User: A lone valine sits among arginines and a lysine on a helix of my target, a BON domain-containing protein from Burkholderiaceae. How does my minibinder meet that site?

Target: MMLGLACVVAIPLSAHAQSSSPVTAASVAAPGVDSKAADRALRKDVVRALTRTKGLNSTRITVRVKEGAVTLEGSVPEQAEVDLATQAAQSVSGVTSVKNTLAIFGLSGNQ

Starting binder: SMLADVEEMAGDFESPDIADNFIDGALQQDGELTERSVKRFLRDFFRRNGLFDPSDPEAHRVIEEMYRLFARRYRERLAS

This is the structural model for those sequences.
Amino acid sequence: MMLGLACVVAIPLSAHAQSSSPVTAASVAAPGVDSKAADRALRKDVVRALTRTKGLNSTRITVRVKEGAVTLEGSVPEQAEVDLATQAAQSVSGVTSVKNTLAIFGLSGNQ
Amino acid sequence: SMLADVEEMAGDFESPDIADNFIDGALQQDGELTERSVKRFLRDFFRRNGLFDPSDPEAHRVIEEMYRLFARRYRERLAS
């Protein structure tokens, strides 16, 4: 059996992706290591990322954050927006996982 | 503070696409576009996302500022 397609992509090299950005992205040790404060800051970043995403109506989305894990609840008008919401949330620095429970608005159970 | 986060986002509402989504949401929620319905929708949106605390002394100021952005853009649609 030829597992020669071991598409092993253990190639880092992403230094380029942040070439337009500084080398440091570490607002790490936030003062007052209150997990609620960190969760709130990340929630704001995710909500803003959703709101700024073209083609995504975020006004019926509720974002929950716990220690980097993001949960999207609520509804969006179209299925394509479910996928956009996940992608936008994943793009936010500090997000470790995204759980998408969004429903399609106006049909079945709103969430 | 959480209100500083909301103020930062208020600049995004200068975008017509973003503002339209919120205006439509307010209309869908209350069936009318008034100062009251827009402010309620904004408050509810930020509160359920943990970005708004009504006990914060500046909470009403921030909502008022955001409403003024909408009022400038959508005056003919808002019943005042």

Reply: The binder's Met9, Phe45, Asn49 and Leu51 surround that valine, Val47, while its Glu8, Asp12 and Asp17 pair with positive charges on the target. This design is our initial reference. All structures and outcomes here are computed predictions, plausible but unverified by measurement.

User: Is the binder's Asn21Tyr variant likely to gain or lose affinity?

Reply: Likely neither; predicted affinity holds. Asn21, on the binder's second helix, rests against target Asn57. The larger tyrosine also reaches Leu56 in the same loop, but brings no clear benefit, so the reference stays.

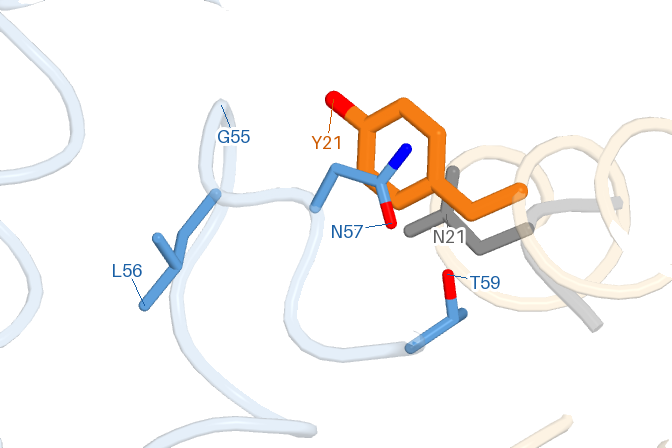
Asn21Tyr, with the old side chain gray, the new one orange, and target Gly55, Leu56, Asn57 and Thr59 blue. These views use one predicted model apiece and draw its polar contacts as dashes; a bond that most other predictions lack is treated as absent in the text.

User: Asp5Gln + Glu8Trp + Met9Gln: keep or toss, binding-wise?

Reply: Either; predicted binding is about the same, and the reference stands. Binder position 8 trades its salt bridge to target Arg48 for packing against Val47, Arg48 and Thr51. Position 5 leaves target Lys44, and position 9 leaves Val47 and Arg48. The broad tryptophan ring may cover the surface that methionine vacates.

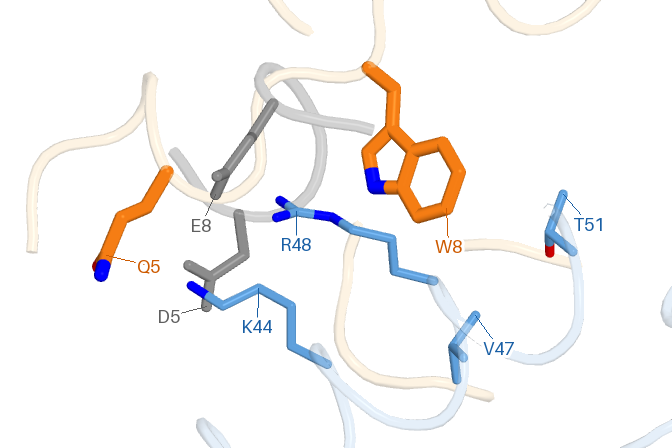
Glu8Trp and Asp5Gln with target Lys44, Val47, Arg48 and Thr51.

User: Would Glu8Ser + Arg48Ile + Leu51Phe compromise the binder's hold?

Reply: Yes, the predicted hold is far weaker. In the reference, Glu8 pairs with the target's Arg48, the binder's own Arg48 hydrogen-bonds to target Thr59 and Thr62, and Leu51 lies against target Lys44 and Val47. The variant cannot be placed reliably, so its contacts are unknown, and no single mutation can be blamed.

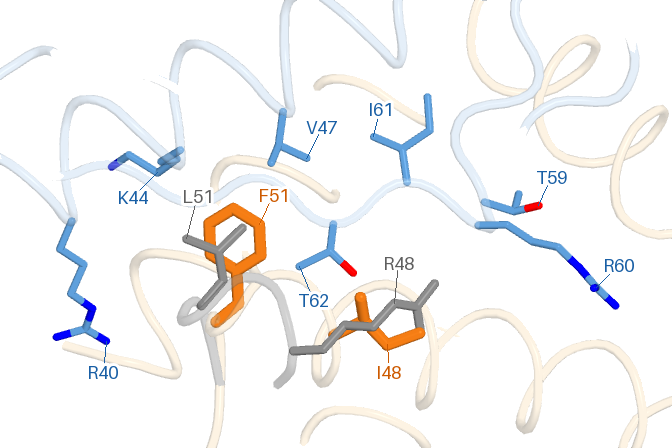
Leu51Phe and Arg48Ile with target Lys44, Val47, Thr59 and Thr62.

User: Does Arg48Thr alone gain or lose affinity?

Reply: It is predicted to lose affinity. On the binder's third helix, threonine still touches target Thr62 but lacks arginine's hydrogen bonds to that residue and the Thr59 backbone. It is probably too short to reach them, though packing also shifts elsewhere.

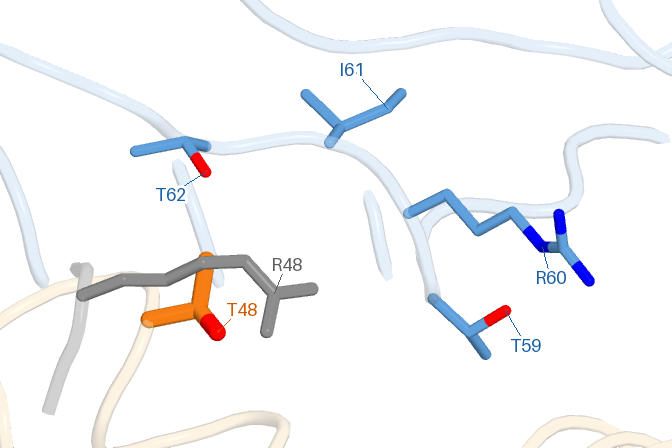
Arg48Thr with target Thr59, Arg60, Ile61 and Thr62.

User: Keep or toss Met9Asp + Ile18Gln + Asn49Asp?

Reply: Toss; modelled binding is far worse, with no dependable pose. In the reference, Met9 covers target Val47 and Arg48, Ile18 meets Thr51, and Asn49 hydrogen-bonds to the strand backbone at Ile61 and Val63. Aspartate lacks asparagine's side-chain hydrogen-bond donor, and burying charge beside Val47 could be costly even on a basic target. These effects cannot be separated here.

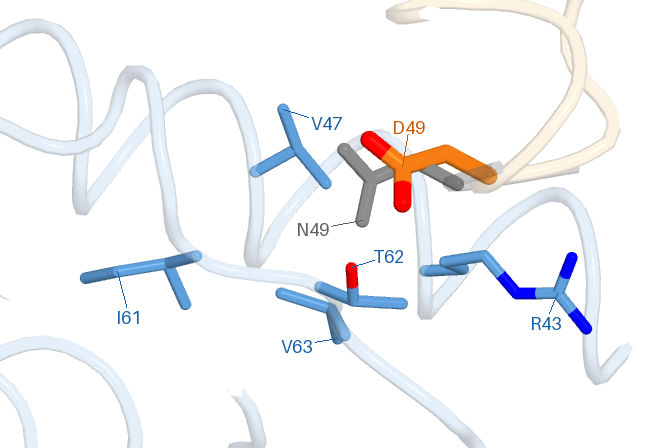
Asn49Asp, laid onto the reference pose, with target Arg43, Val47, Ile61 and Val63.

User: Would Met9Tyr + Asn49Thr + Gly50Asp loosen the hold?

Reply: Yes, it is expected to loosen. Tyr9 retains methionine's packing and adds a hydrogen bond to the target's Arg48 backbone. In the binder's loop, Asp50 forms a salt bridge with target Arg43, which glycine only grazes. However, Thr49 loses the bonds to target Ile61 and Val63, and binder Arg48 loses its bond to Thr62. These losses along the strand plausibly outweigh the gains.

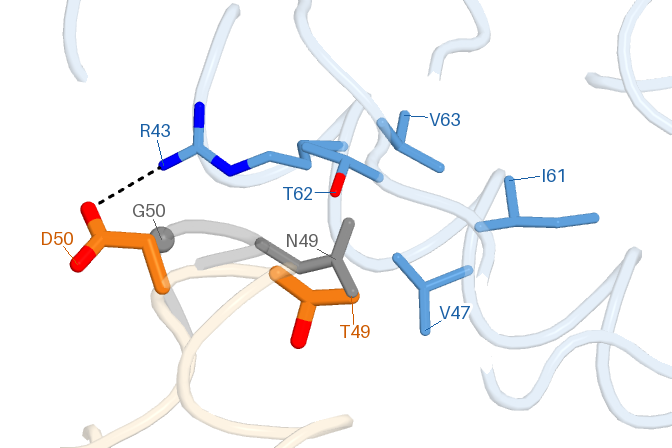
Asn49Thr and Gly50Asp with target Arg43, Val47, Ile61, Thr62 and Val63.

User: Assess Asn21Tyr + Phe22Val + Phe41Ser: affinity gained or lost?

Reply: Lost, by a large predicted margin, and no trustworthy pose emerges. The reference's Phe22 and Phe41 converge from separate helices on target Thr59. Since Asn21Tyr is neutral alone, removing one or both rings is the likelier cause, perhaps also through disturbing the binder's own core.

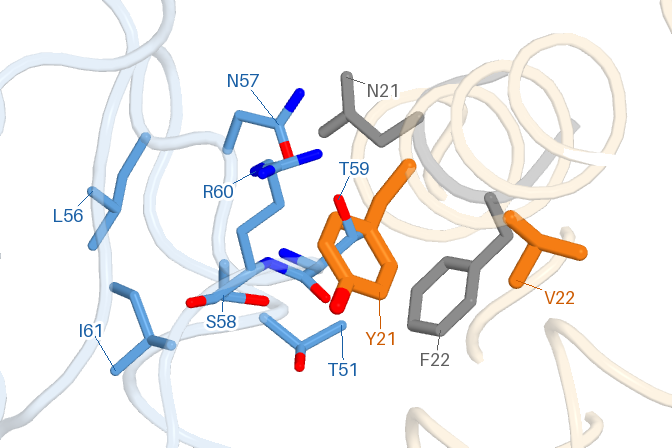
Asn21Tyr and Phe22Val, laid onto the reference pose, with target Thr51, Leu56, Asn57 and Thr59.

User: Phe45Met + Gly50Gln + Leu51Met: keep or toss?

Reply: Toss; predicted binding worsens. Met45 gives up phenylalanine's contacts with target Val47 and Thr59, while Met51 keeps Val47 but leaves Lys44. New hydrogen bonds, from Gln50 to target Arg43 and from Asn21 to the target's Leu56 backbone, do not compensate. Flexible methionines may fit this surface less snugly than a ring and a branched chain.

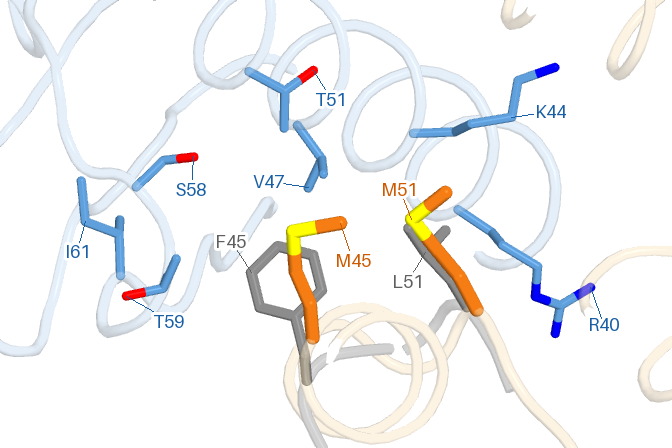
Phe45Met and Leu51Met with target Lys44, Val47, Thr51 and Thr59.

User: Is Met9Asp + Phe45Tyr + Asn49Gly likely to compromise the hold?

Reply: Yes, severely in the prediction, which leaves the binder's placement uncertain. All three original residues touch target Val47. The mutations put a charge and a hydroxyl into that nonpolar cluster and delete the amide that bonds to the target's strand. Any of these could contribute.

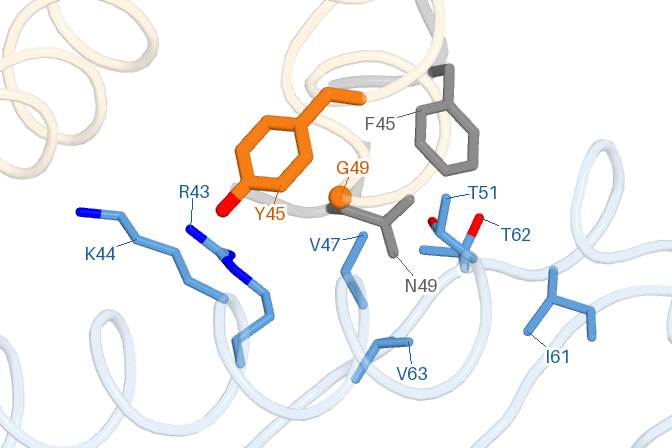
Asn49Gly and Phe45Tyr with target Arg43, Val47, Thr51, Ile61 and Val63.

User: Which way does affinity go with Phe13Gln + Asp17Leu + Gly50Tyr?

Reply: It is predicted to fall sharply, with no reliable complex to inspect. Leucine cannot make Asp17's salt bridge to target Lys54. In the reference, Phe13 only brushes target Thr51, and Gly50 skims Arg40 and Arg43, so their replacements might act through the binder's fold or through crowding. The cause remains unresolved.

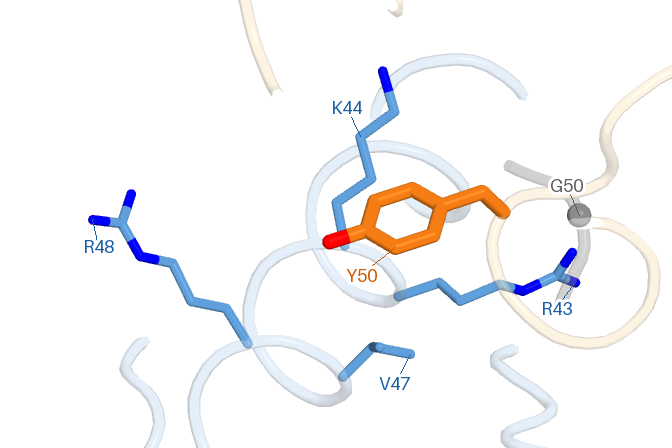
Gly50Tyr with target Arg43, Lys44, Val47 and Arg48.

User: Glu8Asp: keep or toss?

Reply: Either; computed binding is essentially unaffected, so Glu8 stays. The salt bridge to target Arg48 gives way to a hydrogen bond from the binder's backbone. As with the tryptophan design, this suggests that this particular charge pair is dispensable.

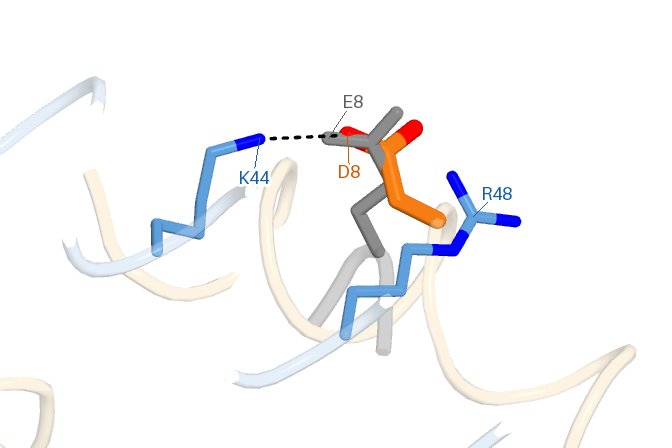
Glu8Asp with target Lys44 and Arg48.

User: Would Asp5Pro + Phe13Met + Asn49Met weaken the hold?

Reply: Yes, the modelled hold weakens. Pro5 still meets target Lys44, while Met13 loses a faint contact with Thr51. Met49 lies against target Val47, Thr62 and Val63 but cannot reproduce asparagine's hydrogen bonds to the strand. That loss echoes the Thr49 design, although proline may also strain the binder's first helix.

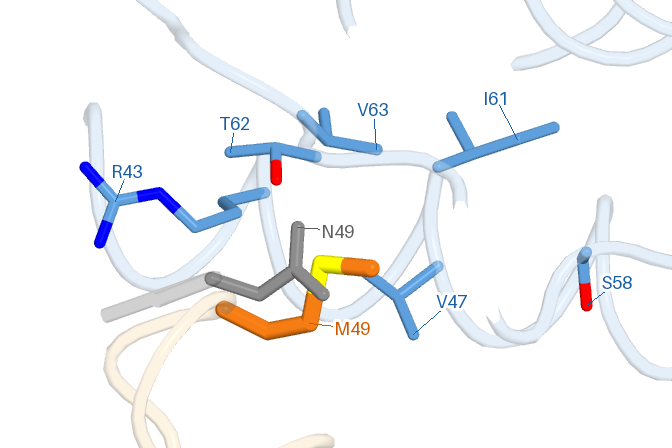
Asn49Met with target Arg43, Val47, Ile61, Thr62 and Val63.

User: Is Val6Leu + Ile18Val + Glu64Asp likely to gain or lose affinity?

Reply: Likely to gain, by the prediction, and this design becomes the reference. Binder position 18 shifts from target Thr51 to Arg52. Glu8 and Asp12 gain packing against target Arg48, and Asn21 leaves target Asn57 to bond with the Thr53 backbone. Positions 6 and 64 make no lasting target contact before or after. The helices may settle more closely onto the site, but no mutation can be credited individually.

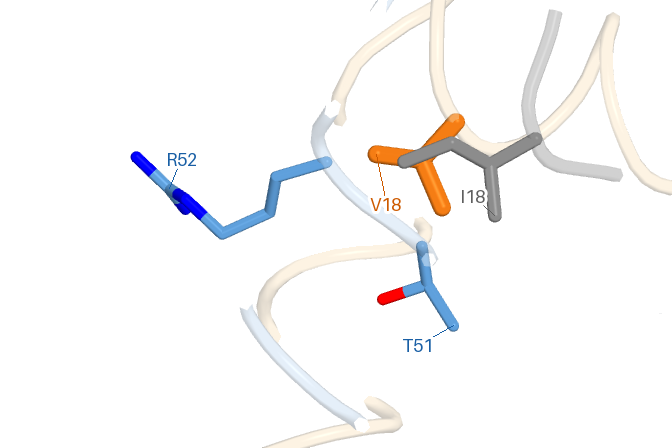
Ile18Val with target Thr51 and Arg52.

User: Val18Tyr on that reference: keep or toss?

Reply: Either; expected binding is about level, so Val18 remains. Tyrosine keeps the contact with target Arg52 and adds packing and a hydrogen bond at Thr51, while binder Asn21 loses its bond to target Thr53. The changes may cancel out.

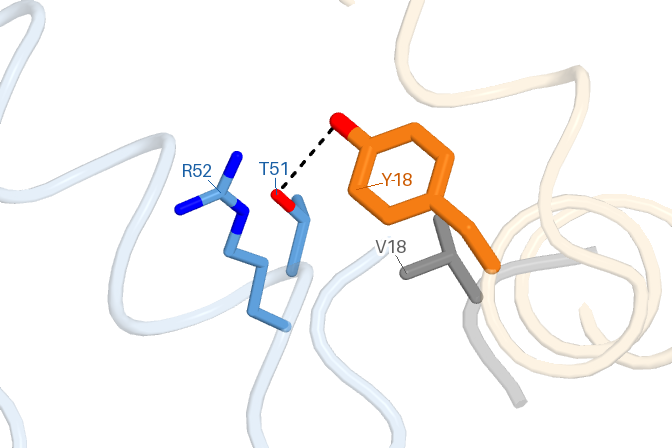
Val18Tyr with target Thr51 and Arg52.

User: Would Ser80Gln compromise the hold?

Reply: Unlikely; the predicted hold tightens greatly, making this the reference. Position 80 is the binder's C-terminus, where neither serine nor glutamine steadily touches the target. The contacts do not explain this result.

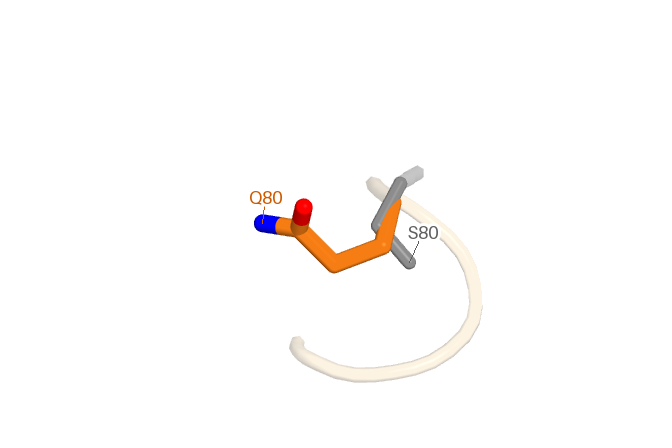
Ser80Gln, with no target residue close enough to be drawn.

User: Does Val18Asn gain or lose affinity?

Reply: It is expected to lose affinity, so the reference stands. Valine sits against target Arg52, which asparagine only grazes. Binder Phe13, Asn21 and Gly25 pick up contacts with target Thr51, Gly55 and Asn57, respectively, without making up the difference. A small polar amide probably suits the hydrocarbon stem of arginine less well than valine or a tyrosine ring does.

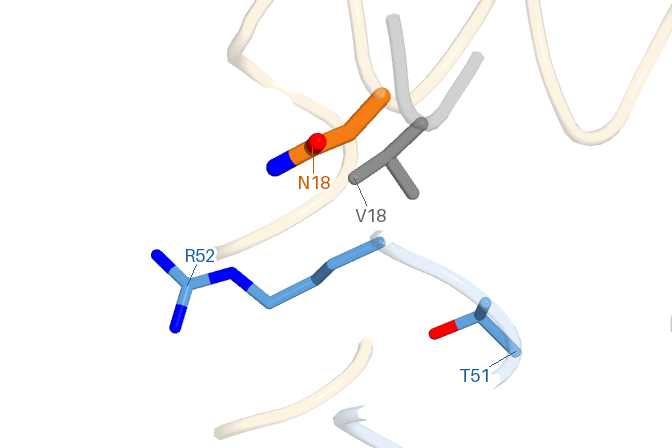
Val18Asn with target Thr51 and Arg52.

User: Which design ranks best overall?

Reply: The one carrying Val6Leu + Ile18Val + Glu64Asp + Ser80Gln. It is predicted to bind far better than the start, and its interface is modelled with confidence.

Its sequence: SMLADLEEMAGDFESPDVADNFIDGALQQDGELTERSVKRFLRDFFRRNGLFDPSDPEAHRVIDEMYRLFARRYRERLAQ

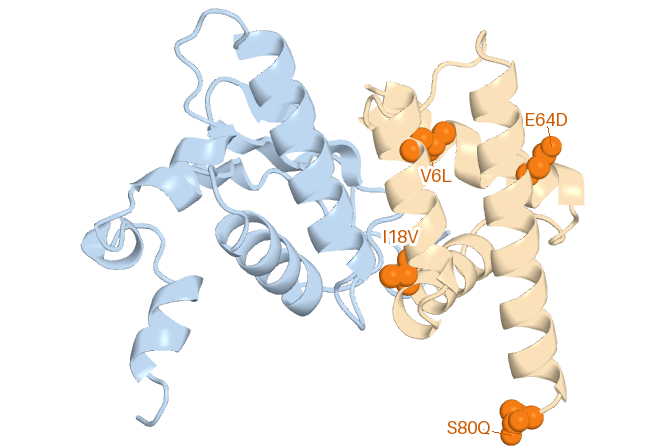
The final complex, with the target pale blue, the binder pale orange, and side chains that differ from the start as orange spheres.

User: What does this target want from a binder?

Reply: The predictions favor a nonpolar cover over target Val47, Thr51 and Thr59, made of phenylalanines at binder positions 22, 41 and 45 together with Met9 and Leu51. Beside it, they favor hydrogen bonds to the target's strand and adjoining loop: the amide of binder Asn49 for the Ile61 and Val63 backbone, and the long binder Arg48 for Thr59 and Thr62.

Around the edge, the best design sets acidic Glu8 and Asp12 against the target's Lys44, Arg48 and Arg52, though position 8 tolerates change. Binder position 18 prefers some nonpolar surface, from valine or tyrosine, against target Arg52. Gln80 is favored for no visible reason, and Leu6 and Asp64 are supported only in combination with Val18.

The predictions argue against threonine at binder position 48 and asparagine at 18. Less directly, since the evidence comes from combined mutations, they discourage replacing Asn49, removing the central phenylalanines or putting aspartate at 9. Extra polar contacts at the rim do not appear to repay losses at the center.